A minibinder for a putative pre-16S rRNA nuclease

The surface our binder covers runs from a loop and short strand near the target's N terminus to helices near its C terminus, mixing hydrophobic side chains with charged ones. The target is a putative pre-16S rRNA nuclease from Acidobacteriota, and the binder has 69 residues in three helices. Every complex here is a computed model, and every outcome is a prediction drawn from those models.

The target sequence: MNGRALGIDPGTVRIGLALSDPLGITAQPIEYLERVGSRRDLNNLSQCVREHEVRTVVIGLPLTLAGEEGAAARASREMAEGLARRLPGVRIELWDERLTTVQAERTMVAGKARRAKRRQRIDSLAAALILQSWLDAQAFERTESD

The starting binder: RRRRRRRRLLFELFRNLKRQIASDDFDPFFIYIQLRALKRHPFASPEDKRFVRTAIRFLERQLDRRLNQ

The predicted pose of the binder on its target:
């Protein structure tokens, strides 16, 4: 049995979160975390990882169109480093958001979601899309090596 | 054993989706993401493929009913 994966979208105000199902097929958005400071944020994330028996953390890496790292991408790397120090044995992955269809899927589904958009989990939408892209890539890689 | 465990987890996954569609905190966008992932997943077992196809149809009908209420 493989452990679950946790998707993270490091926002400026809120940290979006998503969790994989035990089969690793779907990303399920979960309640976001409010940012309360770098150290406390890392502690809260680490507790979430332990609580859900997460074995892989997937953090969005928002590169510029030119493929360069701005402030947001640097923040993602810092979060990854902080989690790696706190969570030995947990795989920490930075996932290039340009490799996902996050923007296109947000646009395509937005019309269908309009009636129910007051939920707290809307802040975890990007995390769910990031994690889903990673899960899809893992599934196809395993199929190809078999 | 692995086949039986996989089937149980798959059944539980769809039961959870059915529950999400019926819940007070229903969010169709997250349901859509999950259903789309299930449609695209490369299931190896023909039995799992058939089960998933059928289960998605039932959930899509449930989703449509909920959205039109």
């Amino acid at each position: 049995m493989n452990g679950r994966a946790l998707g993270i979208d490091p926002g400026t105000v809120r940290i979006g979160l998503a969790l994989s199902d035990p089969l690793g097929i779907t990303a399920q958005p979960i309640e976001y975390l409010e940012r309360v400071g770098s150290r406390r944020d890392l502690n809260n994330l680490s507790q979430c990882v332990r609580e859900h028996e997460v074995r892989t953390v997937v953090i969005g890496l928002p590169l510029t169109l030119a493929g360069e790292e701005g402030a947001a991408a640097r923040a993602s790397r810092e979060m990854a480093e902080g989690l790696a120090r706190r969570l030995p044995g947990v795989r920490i992955e930075l996932w290039d958001e340009r490799l996902t269809t996050v923007q296109a899927e947000r646009t395509m589904v937005a019309g269908k979601a309009r009636r129910a958009k007051r939920r707290q989990r809307i802040d975890s939408l990007a995390a769910a899309l990031i994690l889903q892209s990673w899960l899809d890539a893992q599934a196809f890689e395993r199929t190809e090596s078999d | 054993r692995r086949r039986r465990r996989r089937r149980r987890l798959l059944f539980e996954l769809f039961r959870n989706l059915k529950r999400q569609i019926a819940s007070d905190d229903f969010d169709p966008f997250f349901i859509y993401i999950q259903l789309r992932a299930l449609k695209r997943h490369p299931f190896a077992s023909p039995e799992d493929k058939r089960f998933v196809r059928t289960a998605i149809r039932f959930l899509e009908r449930q989703l449509d009913r909920r959205l039109n209420q």

All mutations are in the binder. Each variant is built on the incumbent, the best design so far, and compared with it.

1. We begin with Arg6Lys and Leu13Ser, which are predicted to weaken binding sharply. In helix 1, Arg6 grazes target Leu23, while Leu13 rests on target Asp21 and Thr26. The model cannot place the variant reliably. Serine may be too small and polar to replace that leucine.

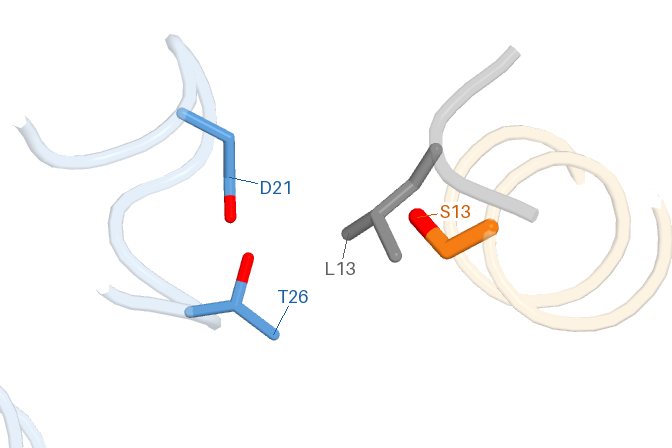
Leu13Ser beside target Asp21 and Thr26, with the old side chain gray, the new one orange and target residues blue. Each close-up shows one of several predicted models, with close polar atoms joined by dashes; a bond that most other predictions lack is treated as absent in the text.

2. Leu13Phe with Asp25Glu ranks far worse, again without a dependable placement. Phenylalanine keeps position 13 hydrophobic but may be too bulky. We cannot separate its effect from lengthening loop residue Asp25, which only brushes target Arg119 and Arg121.

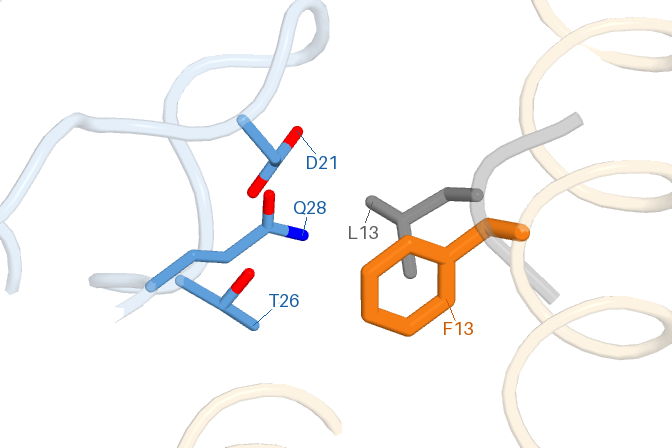
Leu13Phe with target Asp21, Thr26 and Gln28.

3. Phe26Asp and Asn68Tyr are expected to hurt badly. Loop position 26 trades a faint contact with target Arg119 for faint ones with Arg118 and Arg121, and position 68 stays off the interface. The binder shifts, and its Gln20 hydrogen-bonds to target Gln28. These contacts do not explain the loss.

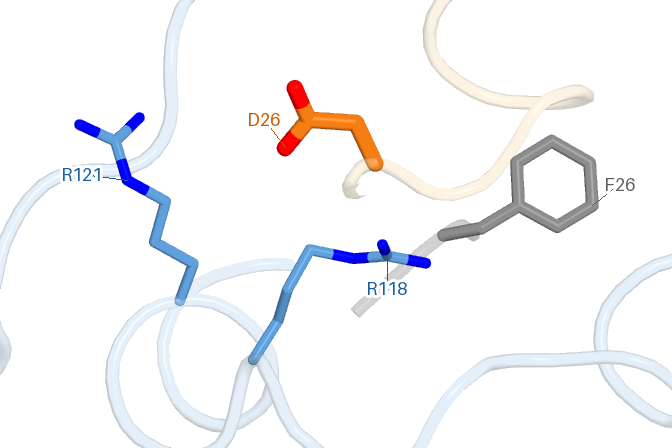
Phe26Asp near target Arg118 and Arg121, with the old binder laid onto the new pose.

4. With Leu9Ile, Pro28Ala, Phe29Trp and Arg36Asn, the design is less likely to bind, by the model. Isoleucine keeps Leu9's hold on target Pro22 and Leu23, but alanine loses Pro28's light touch on target Ala113. As the binder shifts, position 29 moves from target Arg106, Val109 and Leu125 to Glu105 and Met108. Short, neutral Asn36 gives up the salt bridge to target Glu105, a plausible cost.

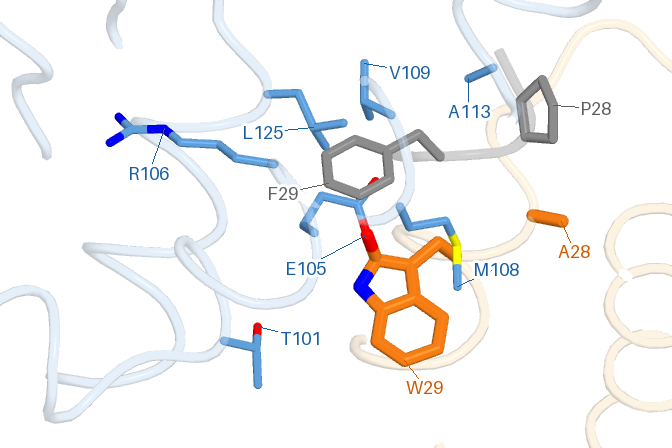
Phe29Trp and Pro28Ala among target Glu105, Arg106, Met108, Val109, Ala113 and Leu125.

5. Leu13Phe, Asp24Asn, Gln34Ile and Pro42Lys are predicted to be strongly deleterious, leaving no trustworthy complex. Asp24 has no steady partner, but Gln34 lies against target Thr26, and Pro42 against target Ala139 and Phe140. Phe13 recurs, which raises suspicion without isolating it.

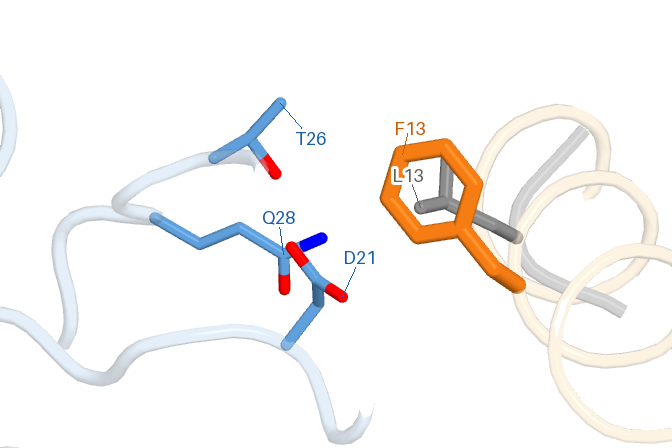
Leu13Phe alongside target Asp21, Thr26 and Gln28.

6. Asn16Lys, Pro28Ser, Phe29Met and Leu67Ile rank much worse, and the docking becomes uncertain. Asn16 only skims target Gln28, and Leu67 is off the interface. Replacing a rigid proline and an aromatic ring with more flexible residues may loosen the start of helix 2.

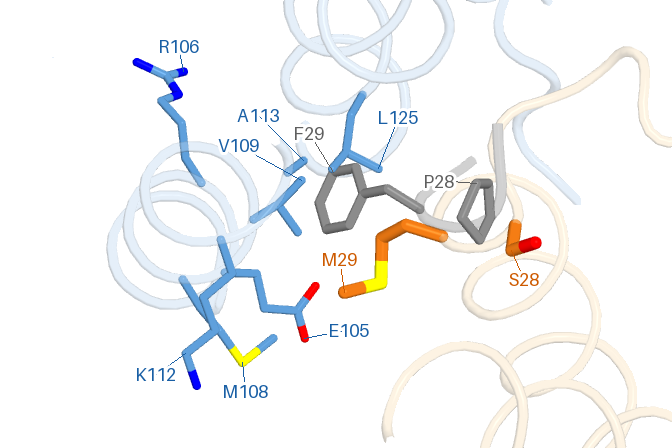
Phe29Met and Pro28Ser near target Arg106, Val109, Ala113 and Leu125.

7. Ile33Gln, Leu38Val, Phe43Val and Leu67Pro are expected to hurt severely, and no reliable arrangement emerges. Ile33, against target Leu129, turns polar, while Leu38 and Phe43, both against target Ile25, shrink. Lost hydrophobic contact is a likely cause, though proline could also disturb the end of helix 3.

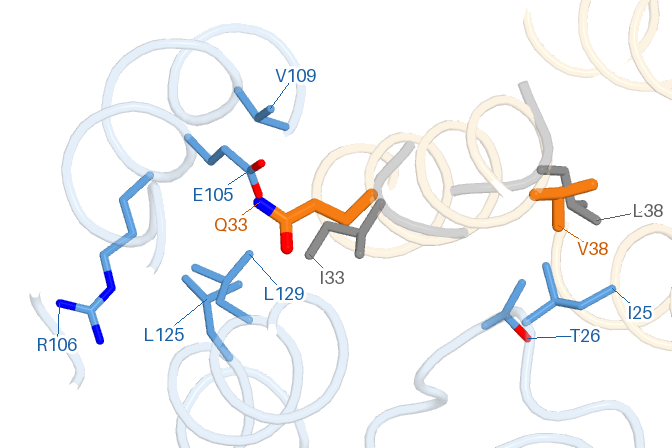
Ile33Gln and Leu38Val with target Ile25, Thr26 and Leu129, the variant laid onto the earlier pose.

8. Phe26Leu, Arg36Lys, His41Arg and Phe43Glu make binding far less likely, by the model, which finds no convincing placement. Lysine preserves the charge that pairs with target Glu105. But His41 and Phe43 both cover target Ile25, and charged replacements may suit that hydrophobic side chain poorly.

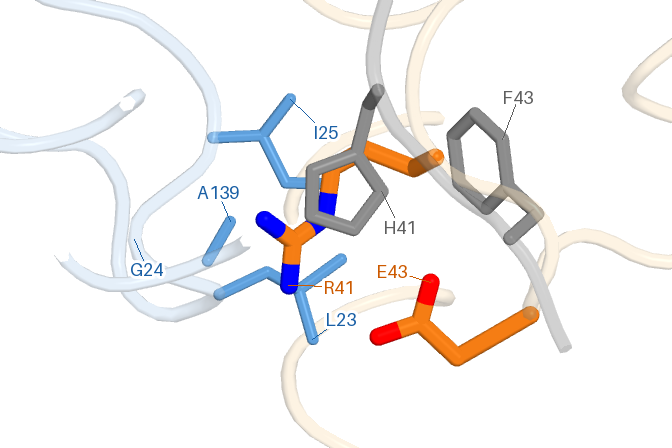
His41Arg and Phe43Glu near target Ile25 and Ala139, the variant laid onto the earlier pose.

9. Asp25Gly, Pro28Ser, Phe29Ile and His41Arg rank worse. Gly25 loses its slight contacts, Ser28 grazes target Lys112, and Ile29 meets target Met108 and Val109. Arg41 still covers target Ile25 and hydrogen-bonds to the target's Gly24 backbone, but sits near the like charge of target Arg142. In the shifted complex, binder Leu38 leaves target Ile25 and Thr26, which may outweigh new hydrogen bonds from binder Gln20 and Gln34.

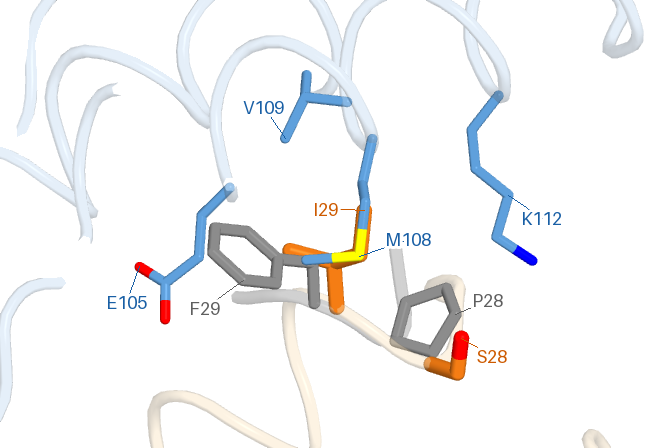
Phe29Ile and Pro28Ser near target Met108, Val109 and Lys112, with the old binder laid onto the new pose.

10. Asp27Gln, Phe29Asp, Ile33Leu and Phe43Tyr are predicted to strengthen binding, and all four pass into the new incumbent. The binder shifts. Gln27 settles against target Arg121, and Leu33 reaches target Ala128 and Gln132 as well as Leu129. Asp29 and Tyr43 keep only light contact with target Leu125 and Ile25, respectively. Leucine's shape may fit the target helix better, but no variant tests it alone.

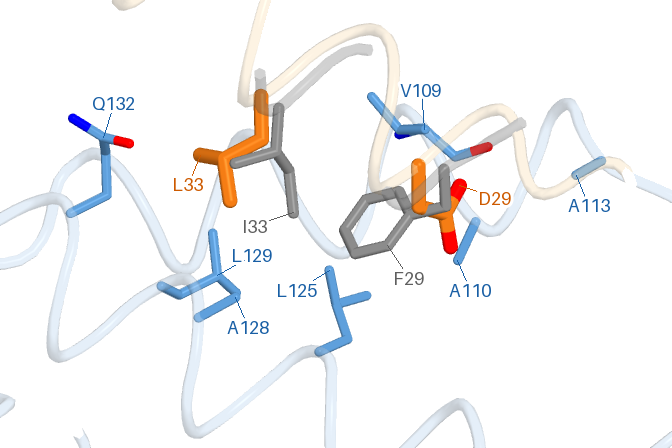
Phe29Asp and Ile33Leu facing target Val109, Leu125, Ala128, Leu129 and Gln132.

11. Leu13Ile with Ala44Lys is predicted to be neutral, so the incumbent stands. Ile13 keeps target Asp21 and exchanges Thr26 for Leu23. Lys44, in a loop, forms a salt bridge with the target's terminal Asp146, and helix 2 picks up contacts too. An exposed ion pair at a chain end may simply be worth little.

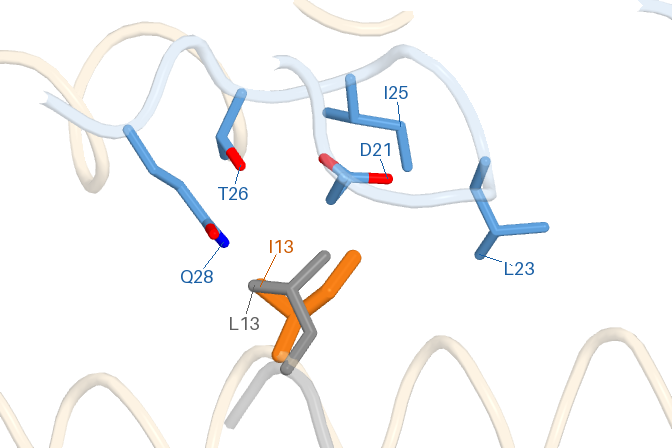
Leu13Ile among target Asp21, Leu23, Ile25 and Thr26.

12. Arg5Ala, Arg6Gln, Pro28Ser and Arg66Ala rank far worse. Positions 5 and 66 have no steady partner before or after, Gln6 loosens the contact with target Leu23, and Ser28 loses a slight one with target Val109. The binder moves, pulling its Leu13, Phe30 and Leu33 off target Thr26, Ser124 and Ala128, respectively. The damage may come from this broader unseating.

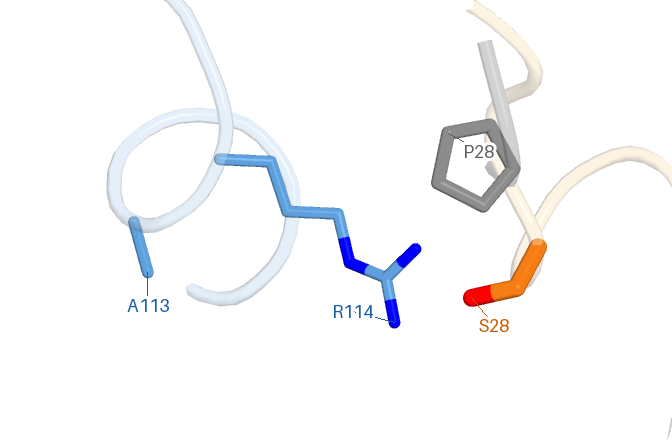
Pro28Ser near target Ala113 and Arg114.

13. Gln27Trp, Asp29Met, Leu33Met and Arg40Tyr are expected to hurt greatly, and the binder's position becomes doubtful. Tyrosine cannot reproduce Arg40's salt bridge to target Asp136. Bulky tryptophan and flexible methionine may also spoil the fit of position 27 against target Arg121 and position 33 against target Leu129.

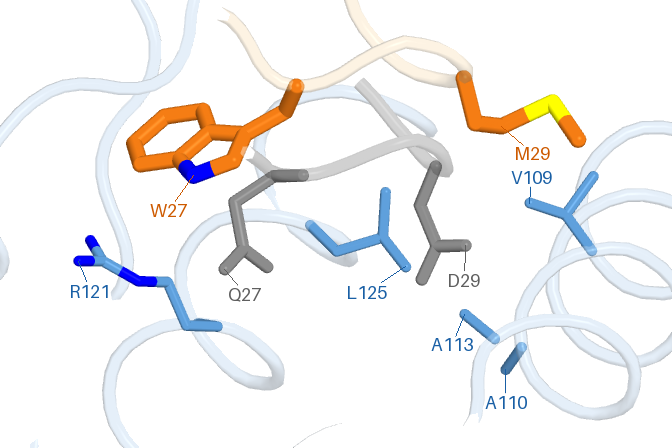
Gln27Trp and Asp29Met near target Val109, Arg121 and Leu125, the variant laid onto the earlier pose.

14. For Phe26Tyr, Gln34Arg, Ala37Tyr and Arg66Ala, the prediction is much weaker binding, with no credible docking. Positions 26 and 66 lack steady partners in the incumbent, but Gln34 and Ala37 both lie against target Thr26. Larger side chains there probably crowd the interface.

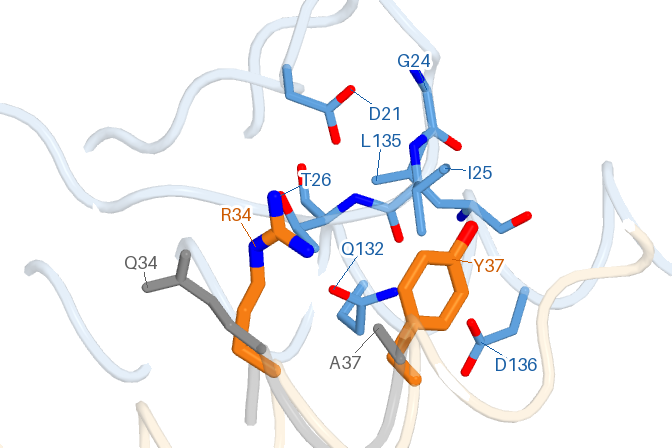
Gln34Arg and Ala37Tyr around target Thr26 and Gln132, the variant laid onto the earlier pose.

15. Arg3Lys, Leu13Ile, Phe30Gly and Val52Ala are predicted to be highly deleterious, and the model cannot seat the binder with confidence. Glycine removes a ring that touches target Pro29, Arg121, Ser124 and Leu125, while Ile13 appeared in a neutral variant. Arg3 and Val52 are off the interface, though trimming valine could affect the binder's fold. The cause is unresolved.

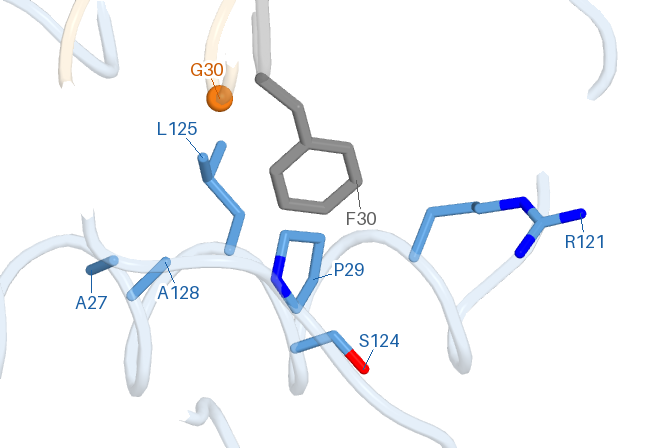
Phe30Gly facing target Pro29, Arg121, Ser124 and Leu125, the variant laid onto the earlier pose.

16. Phe30Gly with Arg57Glu ranks better, and both mutations enter the incumbent. Gly30 only brushes target Pro29 and Leu125, and position 57 stays off the interface. As the binder shifts, its Leu13 gains target Ile25, its Asn16 hydrogen-bonds to target Gln28, and its Gln20 leans on that same glutamine. Removing the ring may let helix 1 settle, although Glu57 could contribute. Losing Phe30 therefore cannot by itself explain the previous variant.

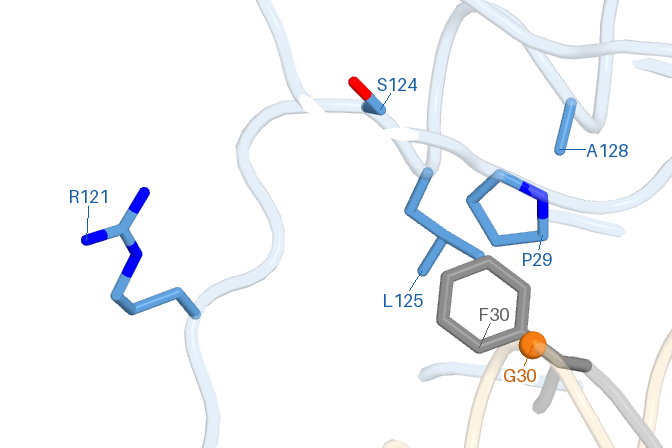
Phe30Gly opposite target Pro29, Arg121, Ser124, Leu125 and Ala128.

17. Phe11Thr and Leu63Phe are predicted to weaken binding substantially. Neither position steadily touches the target, before or after. Yet the binder moves, its Pro28 and Asp29 lose target Gln120, and its Arg36 loses target Met108. Altered packing between the binder's own helices is a possible cause.

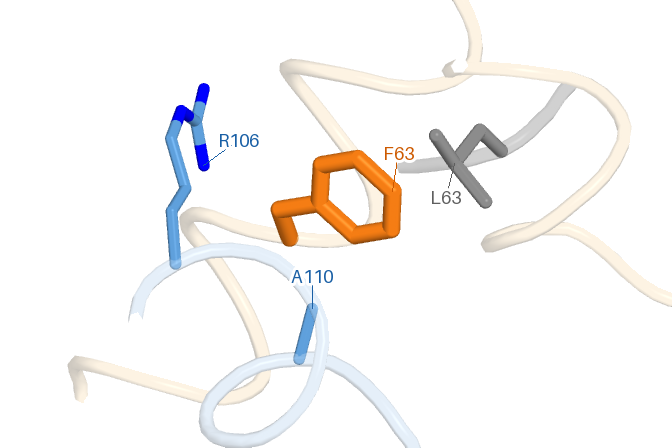
Leu63Phe with target Arg106 and Ala110, the old binder laid onto the new pose.

The best design is variant 16, which carries Asp27Gln, Phe29Asp, Phe30Gly, Ile33Leu, Phe43Tyr and Arg57Glu. It ranks far better than the start, and its interface is predicted with confidence.

Its sequence: RRRRRRRRLLFELFRNLKRQIASDDFQPDGIYLQLRALKRHPYASPEDKRFVRTAIEFLERQLDRRLNQ

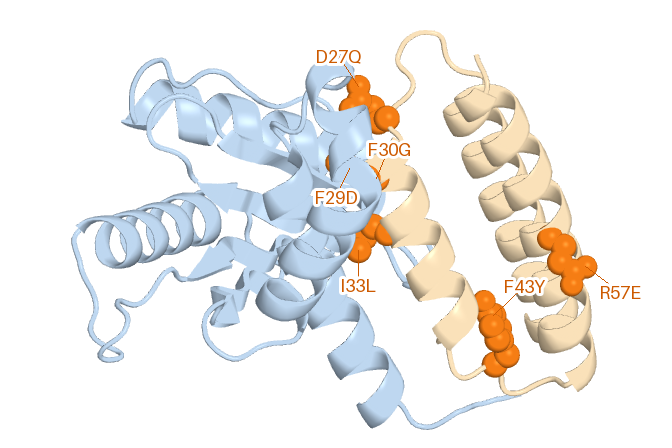
The final complex, with the target pale blue, the binder pale orange and side chains that differ from the start as orange spheres.

So what does this target want? The predictions favor hydrophobic cover for its Pro22, Leu23, Ile25 and Thr26, supplied by binder leucines 9, 10, 13 and 38. They favor leucine at binder position 33 against target Ala128, Leu129 and Gln132, with small residues at 30 and 37.

Polar contacts frame that center. Binder Asn16, Gln20 and Gln34 meet target Gln28. Binder Asp29 hydrogen-bonds to target Gln120, supported by binder Gln27 and Pro28. Binder Arg40 forms salt bridges with target Glu105 and Asp136.

The predictions argue against serine or phenylalanine at binder position 13, bulk at 34 and 37, charge at 41 and 43, replacing Pro28, and disturbing Phe11 and Leu63. Because every variant combines mutations, each of these preferences remains an inference.